Edits to a Minibinder Against a Bacterial Methyltransferase

The target is a methyltransferase from Palleronia caenipelagi.

Target sequence: MGKRSAYPRRRLDCYDTPPEAVVPLIGHLAPGVRYWEPCAGSGALLTALAGHAMCVGATDIEPRSRLVRRAAAEALTARRIAKAGPETFITNPPYPSNGSKGEPTLGLIRHLAAILPTWMLLPFDFTANQYFASVAPICAKILPIGRVSWMFNGKGGNENSAWVLFDAAHVGPTRFFARQHCERRVCHGV

Starting binder: MIEINLFGMEILDAFNLYDPEKDYSMSALRVIVNGKKYFLVYEVDKNGNEALELLTKEEFKKLLKEKEEEFKGTPSEKIIKKILKIVEE

Co-folded model of the target and the binder:
Amino acid sequence: MGKRSAYPRRRLDCYDTPPEAVVPLIGHLAPGVRYWEPCAGSGALLTALAGHAMCVGATDIEPRSRLVRRAAAEALTARRIAKAGPETFITNPPYPSNGSKGEPTLGLIRHLAAILPTWMLLPFDFTANQYFASVAPICAKILPIGRVSWMFNGKGGNENSAWVLFDAAHVGPTRFFARQHCERRVCHGV
Amino acid sequence: MIEINLFGMEILDAFNLYDPEKDYSMSALRVIVNGKKYFLVYEVDKNGNEALELLTKEEFKKLLKEKEEEFKGTPSEKIIKKILKIVEE
Repeated sequence: MGKRSAYPRRRLDCYDTPPEAVVPLIGHLAPGVRYWEPCAGSGALLTALAGHAMCVGATDIEPRSRLVRRAAAEALTARRIAKAGPETFITNPPYPSNGSKGEPTLGLIRHLAAILPTWMLLPFDFTANQYFASVAPICAKILPIGRVSWMFNGKGGNENSAWVLFDAAHVGPTRFFARQHCERRVCHGV
Repeated sequence: MIEINLFGMEILDAFNLYDPEKDYSMSALRVIVNGKKYFLVYEVDKNGNEALELLTKEEFKKLLKEKEEEFKGTPSEKIIKKILKIVEE
């Protein structure tokens, strides 16, 4: 129950972003926005955003696709990415390990948001952790998106997720946006 | 689209309910807005209908009691009872 319930920690290898998870995000992006995916893994999010946003860089500390270059997200700087010209980061990041006080996720938020506005796919209740207080001032938007079908089989997981925008220039309220209606889809490989 | 704007919000804790048989989920955040406690409640039903509402403690308790009756005799009933107990704190 709450953050003290024994929810399993999500593992990146098992939790690629399905296409339906980005649908609520698209309306919050400028058409064709240039983005960098700093935790790209297999490139599933790049595939899901194809046709809606332009991926100008994709990196991961453990790449699982030829489309993804090896680099730690913490090694990215404004100078390193300047030629590609991203306008935002968009990522499904690694989640905190047990006893980590929100790391590595908090460190990624602080580092990436200092460079560009940063969208992250997180558990909806990530914001209820005590350690969230350190990044709460830059939390601009929260888009709950329901339960995500992490196994690409039409079956939702057991927790609600949200897209969260961190923006170092943010002033004013955190804005929560929920979908009016969301069609559930079953995706099959060809 | 549902939009809620919360100035000066602090998030204290969260409550989660997921019922796989009814394909229903609820996520609630206990928040302080201008020194007063509220619950920001997000629900998704089996048809993908969603609600996002800012509720007082009494409104959230009312919602939970309605859900307790709806889920009577299921494992979710016990979870709802636990949430109700914590909300009284």

All structures and binding outcomes here are computed predictions, not measurements.

What happens when the binder takes serine in place of Ile2, glutamate in place of Asp23 and alanine in place of Leu52? Ile2 grazes the target's Phe176, Asp23 salt-bridges its Arg147, and Leu52 rests against its Phe176 and Ala178. The design comes out behind the start in the prediction. The binder shifts, Glu23 forms no salt bridge and Ala52 scarcely reaches the target, so lost packing may contribute.

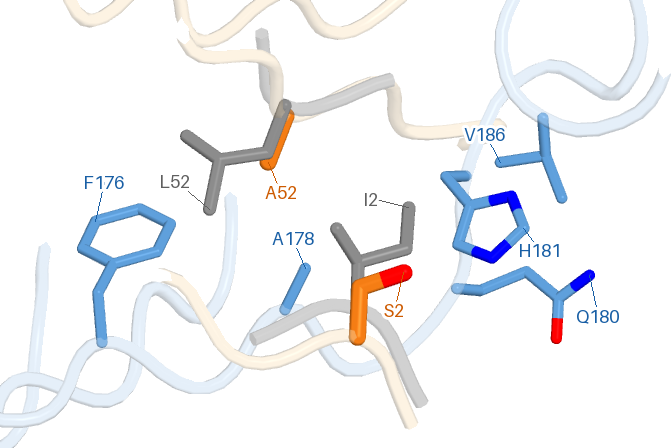
Serine at binder position 2 and alanine at 52 near Phe176 and Ala178, with old side chains gray, new ones orange and target residues blue. Only one of the repeated predictions is pictured each time, with dashes for its possible hydrogen bonds; the text follows the consensus of the predictions, so the two can differ.

How does the starting binder fare with isoleucine in place of Phe7, isoleucine in place of Leu29 and phenylalanine in place of Leu40? Phe7 has no steady contact, Leu29 touches the target's Phe124 and Asp125, and Leu40 its Phe176. The combination is predicted to be damaging. Ile7 reaches the target's Pro137 and Phe40 adds Phe124, but Ile29 trades its partners for Ala128, possibly a poor exchange.

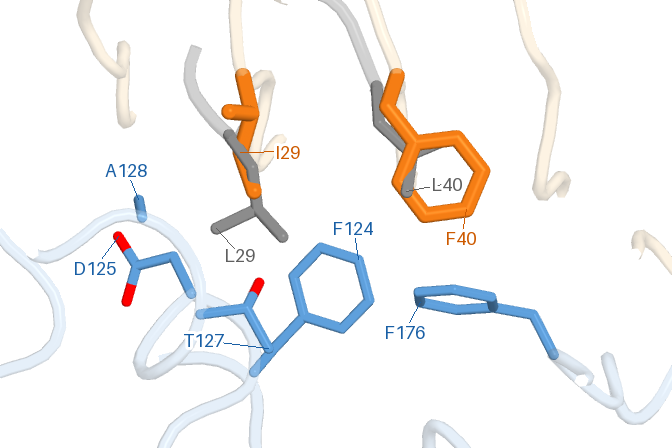
Isoleucine at binder position 29 and phenylalanine at 40, near the target's Phe124, Asp125 and Phe176.

What about aspartate in place of Phe7, histidine in place of Asn16 and glutamate in place of Ser25? Phe7 lacks a steady partner, while Asn16 hydrogen-bonds to the target's Asp125 and Ser25 to its Arg147 and Asn160. These edits are expected to hurt greatly. No reliable binding arrangement emerges, so disruption of those hydrogen bonds is only a guess.

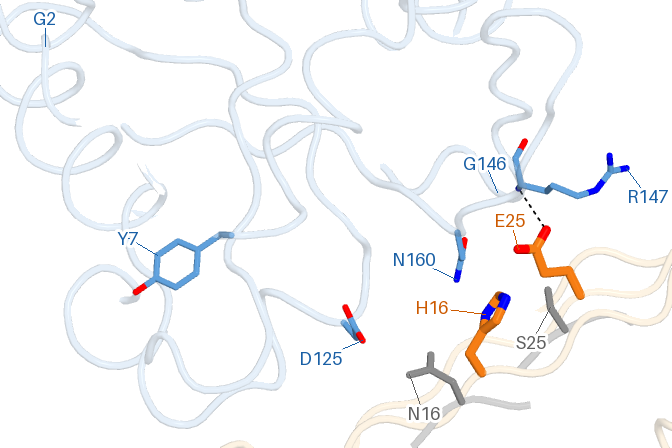
Histidine at binder position 16 and glutamate at 25, near the target's Asp125, Arg147 and Asn160.

What does isoleucine in place of Asp23 do alone? Asp23 holds the target's Arg147 by a salt bridge and a backbone hydrogen bond. The edit is predicted to be tolerated, though it is not kept. Ile23 retains the backbone bond, suggesting that the charge is dispensable.

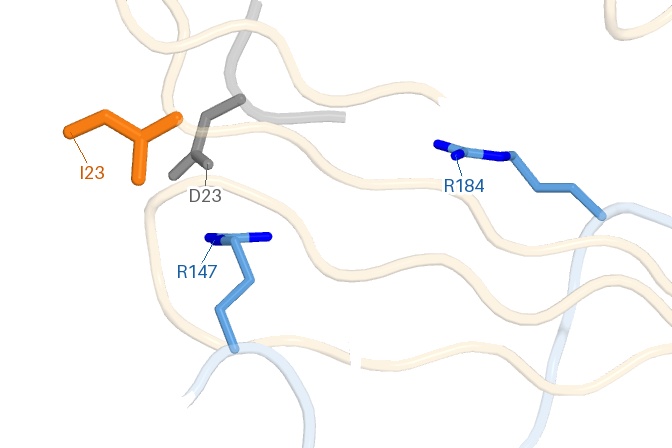
Isoleucine at binder position 23 beside the target's Arg147.

What follows from asparagine in place of Ala14, leucine in place of Tyr24 and valine in place of Glu50? Ala14 sits against the target's Asp125, Tyr24 brushes its Arg147, and Glu50 salt-bridges its Arg179. The prediction puts this design far behind, with no dependable placement on the target. Valine cannot form that salt bridge, but any of the edits could be responsible.

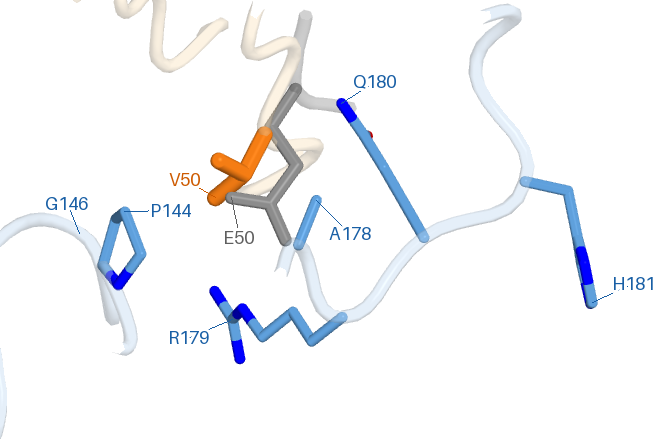
Valine at binder position 50 near the target's Arg179.

And valine in place of Phe7, lysine in place of Asp13 and aspartate in place of Glu50? Phe7 has no stable contact, Asp13 skims the target's Ala128, and Glu50 pairs with its Arg179. This design comes out far ahead in the prediction and becomes the best design so far. Val7 packs against the target's Ala136 and Pro137, Asp50 keeps the salt bridge, and Lys13 finds no lasting partner. As the binder shifts, its Leu6 meets the target's Thr127 and its Gly48 backbone bonds to Arg179. Better seating may explain the gain, though no single edit can be credited.

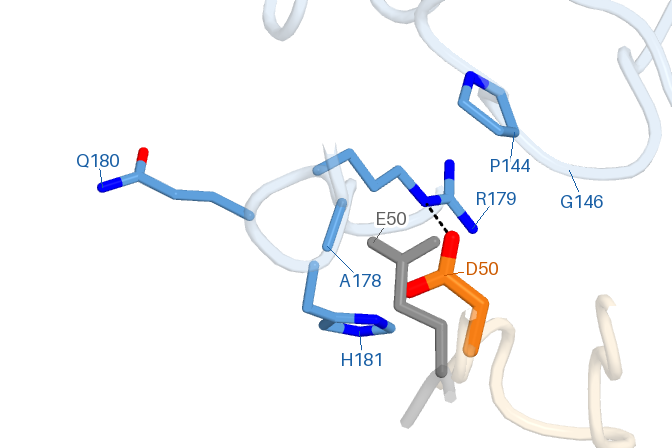
Aspartate at binder position 50 near the target's Arg179.

With those edits carried forward, what comes of serine in place of Ala51? Ala51 makes no steady target contact. The edit is predicted to be advantageous and joins the best design so far. Ser51 makes none either, and although the binder shifts, the contacts do not explain the gain.

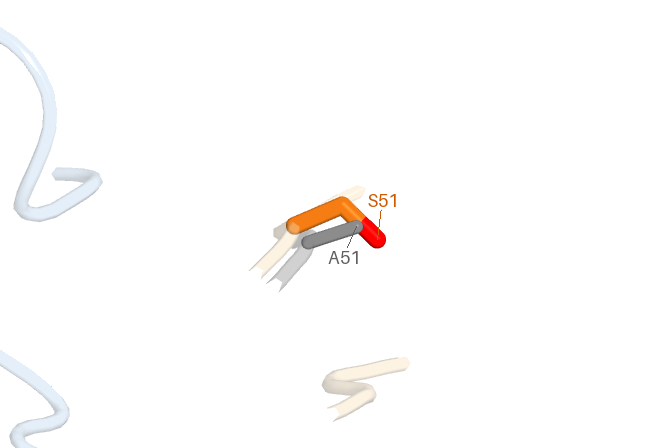
Serine at binder position 51, with no target residue close enough to draw.

How does this binder respond to alanine in place of Asn5, aspartate in place of Lys13 and aspartate in place of Ser27? Asn5 grazes the target's Pro173, Lys13 has no steady partner, and Ser27 touches its Phe124 and hydrogen-bonds to Asn160. The set is predicted to be very damaging. Asp27 keeps those contacts but lies near the target's Asp125, where like charges may repel. The binder also shifts, and its Leu6 leaves the target's Thr127.

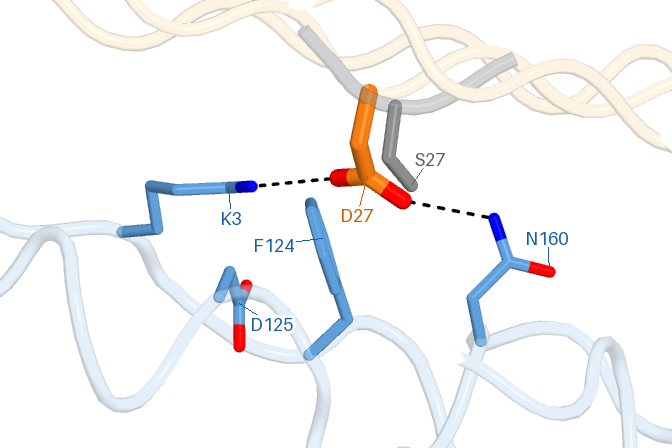
Aspartate at binder position 27 near the target's Phe124, Asp125 and Asn160.

What is the effect of lysine in place of Asn16, which hydrogen-bonds to the target's Asp125? It is expected to hurt. Lys16 forms salt bridges with the target's Asp125 and Glu159, but the binder's Glu3 loses its bridge to Arg175, Leu6 loses Thr127, and Leu29 loses Asp125. The longer side chain may unsettle the surrounding fit.

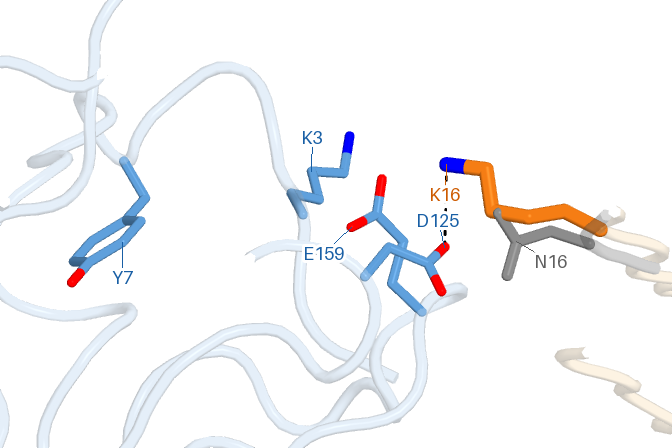
Lysine at binder position 16 near the target's Asp125 and Glu159.

What happens with only alanine in place of Asn5, a loop residue just brushing the target's Pro173? The design falls far behind in the prediction. Ala5 makes only glancing contacts, while the binder's Glu3, Leu6 and Val7 lose the target's Pro173, Thr127 and Pro137, respectively. Asparagine may help shape this loop, and its removal could also account for much of the loss in the earlier design containing Ala5.

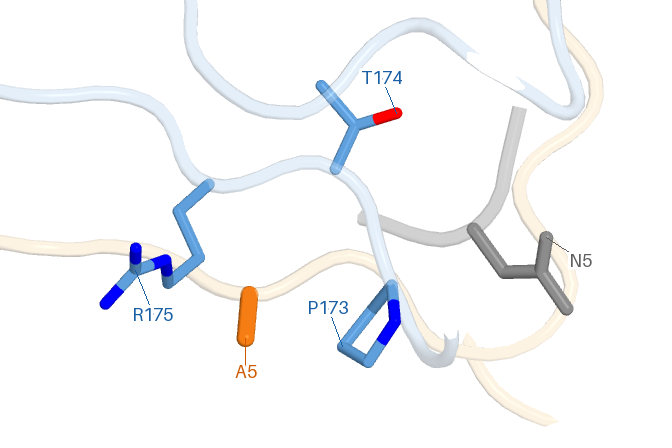
Alanine at binder position 5 near the target's Pro173, Thr174 and Arg175, with the old binder laid onto the new pose.

How does glutamine in place of Asn16, the hydrogen-bond partner of the target's Asp125, compare? It is expected to hurt substantially. Gln16 keeps the bond, yet the binder's Leu6 again loses the target's Thr127, and Leu29 loses Asp125. As with lysine, extra length seems to disturb the fit.

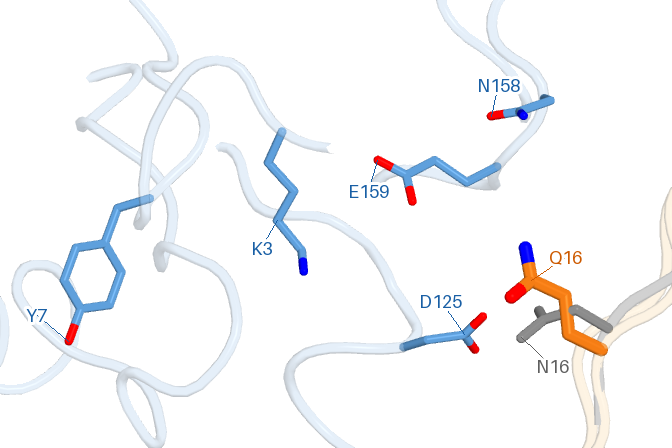
Glutamine at binder position 16 near the target's Asp125.

What about glutamine in place of Tyr24, which lightly touches the target's Arg147? The prediction is about level, and the edit is not kept. Gln24 has no steady contact, and the binder's Asp23 and Ser25 lose hydrogen bonds to Arg147, which suggests some slack here.

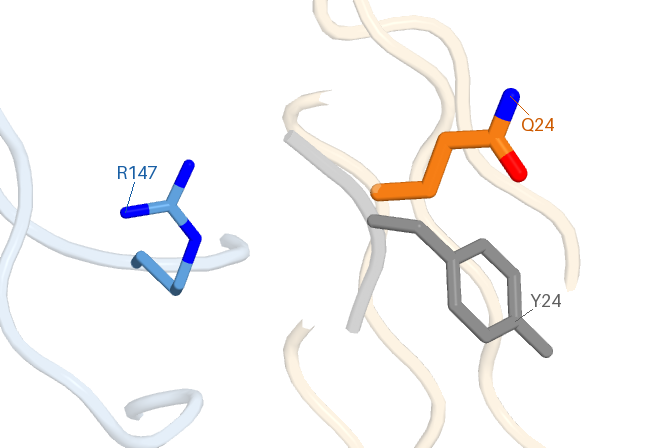
Glutamine at binder position 24 near the target's Arg147.

What does glutamate in place of Gly48 do? The glycine's backbone hydrogen-bonds to the target's Arg179. The edit is predicted to be tolerated and is not carried forward. Glu48 keeps that bond and adds a salt bridge, perhaps redundant because the binder's Asp50 already pairs with this arginine.

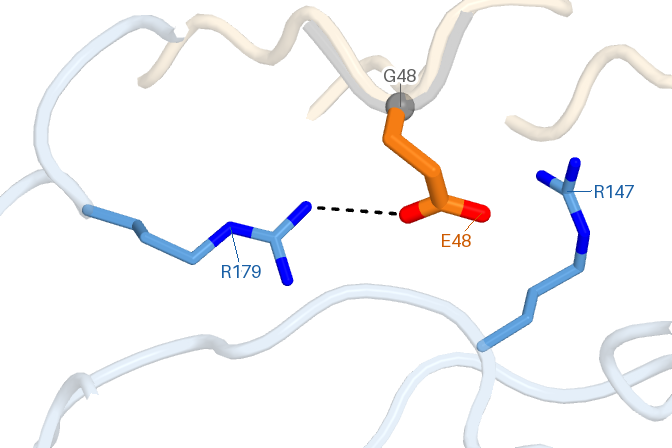
Glutamate at binder position 48 near the target's Arg179 and Arg147.

What results from valine in place of Ile2, tyrosine in place of Val7 and glutamate in place of Ile32? Ile2 pairs backbones with the target's Phe176, Val7 touches its Ala136 and Pro137, and Ile32 has no steady target contact. The design comes out far behind in the prediction. Val2 and Tyr7 keep those contacts, but the binder's Leu6 loses the target's Thr127. Tyrosine's bulk may displace the loop, or Glu32 may disturb the binder's fold.

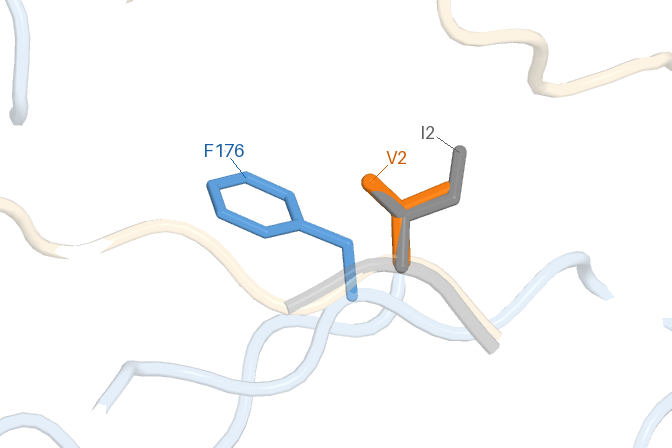
Valine at binder position 2 beside the target's Phe176.

How does the binder fare with lysine in place of Leu29, which lies against the target's Phe124 and Asp125? The edit is predicted to be damaging. Lys29 instead bonds to the target's Thr127 backbone and touches Ala128, while the binder's Leu6 loses Thr127. Like isoleucine earlier, lysine gives up leucine's packing, a plausible cost.

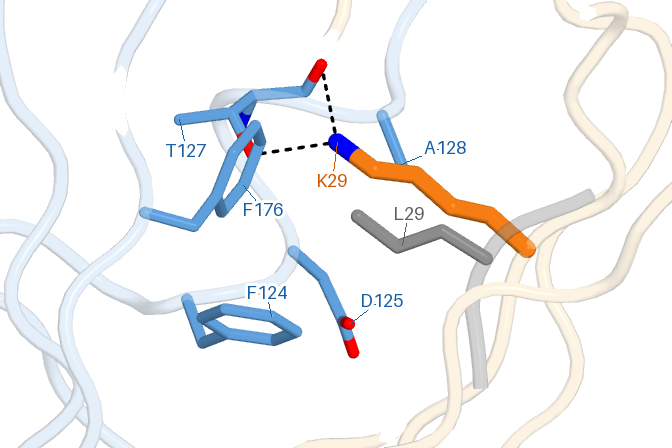
Lysine at binder position 29 near the target's Phe124, Asp125, Thr127 and Ala128.

What about valine in place of Ile2, serine in place of Ala14 and aspartate in place of Ser27? Ile2 bonds to the target's Phe176 backbone, Ala14 touches its Asp125, and Ser27 meets its Phe124 and Asn160. Together they are expected to hurt. Val2 keeps its bond and Ser14 pairs backbones with the target's Gly2, but the binder's Ser14 and Leu29 no longer pack against Asp125. Asp27 again sits near that acid, so repulsion may contribute.

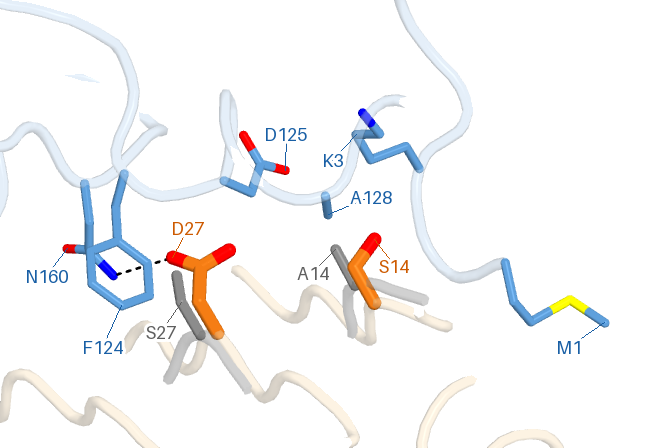
Serine at binder position 14 and aspartate at 27, near the target's Phe124, Asp125 and Asn160.

The best design overall carries Val7, Lys13, Asp50 and Ser51, and comes out far ahead of the start in the prediction.

Final binder: MIEINLVGMEILKAFNLYDPEKDYSMSALRVIVNGKKYFLVYEVDKNGNDSLELLTKEEFKKLLKEKEEEFKGTPSEKIIKKILKIVEE

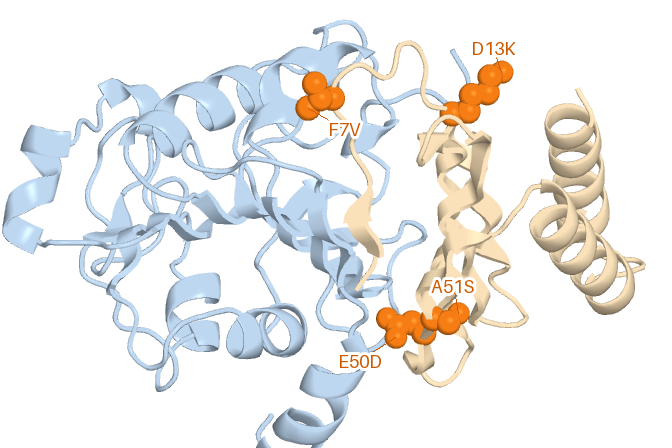
The whole final complex, with the target pale blue, the binder pale orange and side chains that differ from the start as orange spheres.

The predictions favor a binder whose Ile2 and Ile4 pair backbones with the target's Phe176 and Thr174, with Leu40 and Leu52 covering Phe176, and Leu29 and Tyr42 covering Phe124. In the binder's loop, they favor Asn5 beside the hydrophobic Leu6 and Val7, which meet the target's Thr127, Ala136 and Pro137. Several losing designs give up the Leu6 contact with Thr127.

Around the target's Asp125 and Asn160, the favored binder residues are compact and uncharged: Ala14, Asn16, Ser25 and Ser27. Binder acids at 3 and 50 pair with the target's Arg175 and Arg179, while the acid at 23 appears optional and another at 48 brings no predicted gain. The predictions argue against longer side chains at binder position 16, alanine at 5, lysine at 29 and, less certainly, an acid at 27.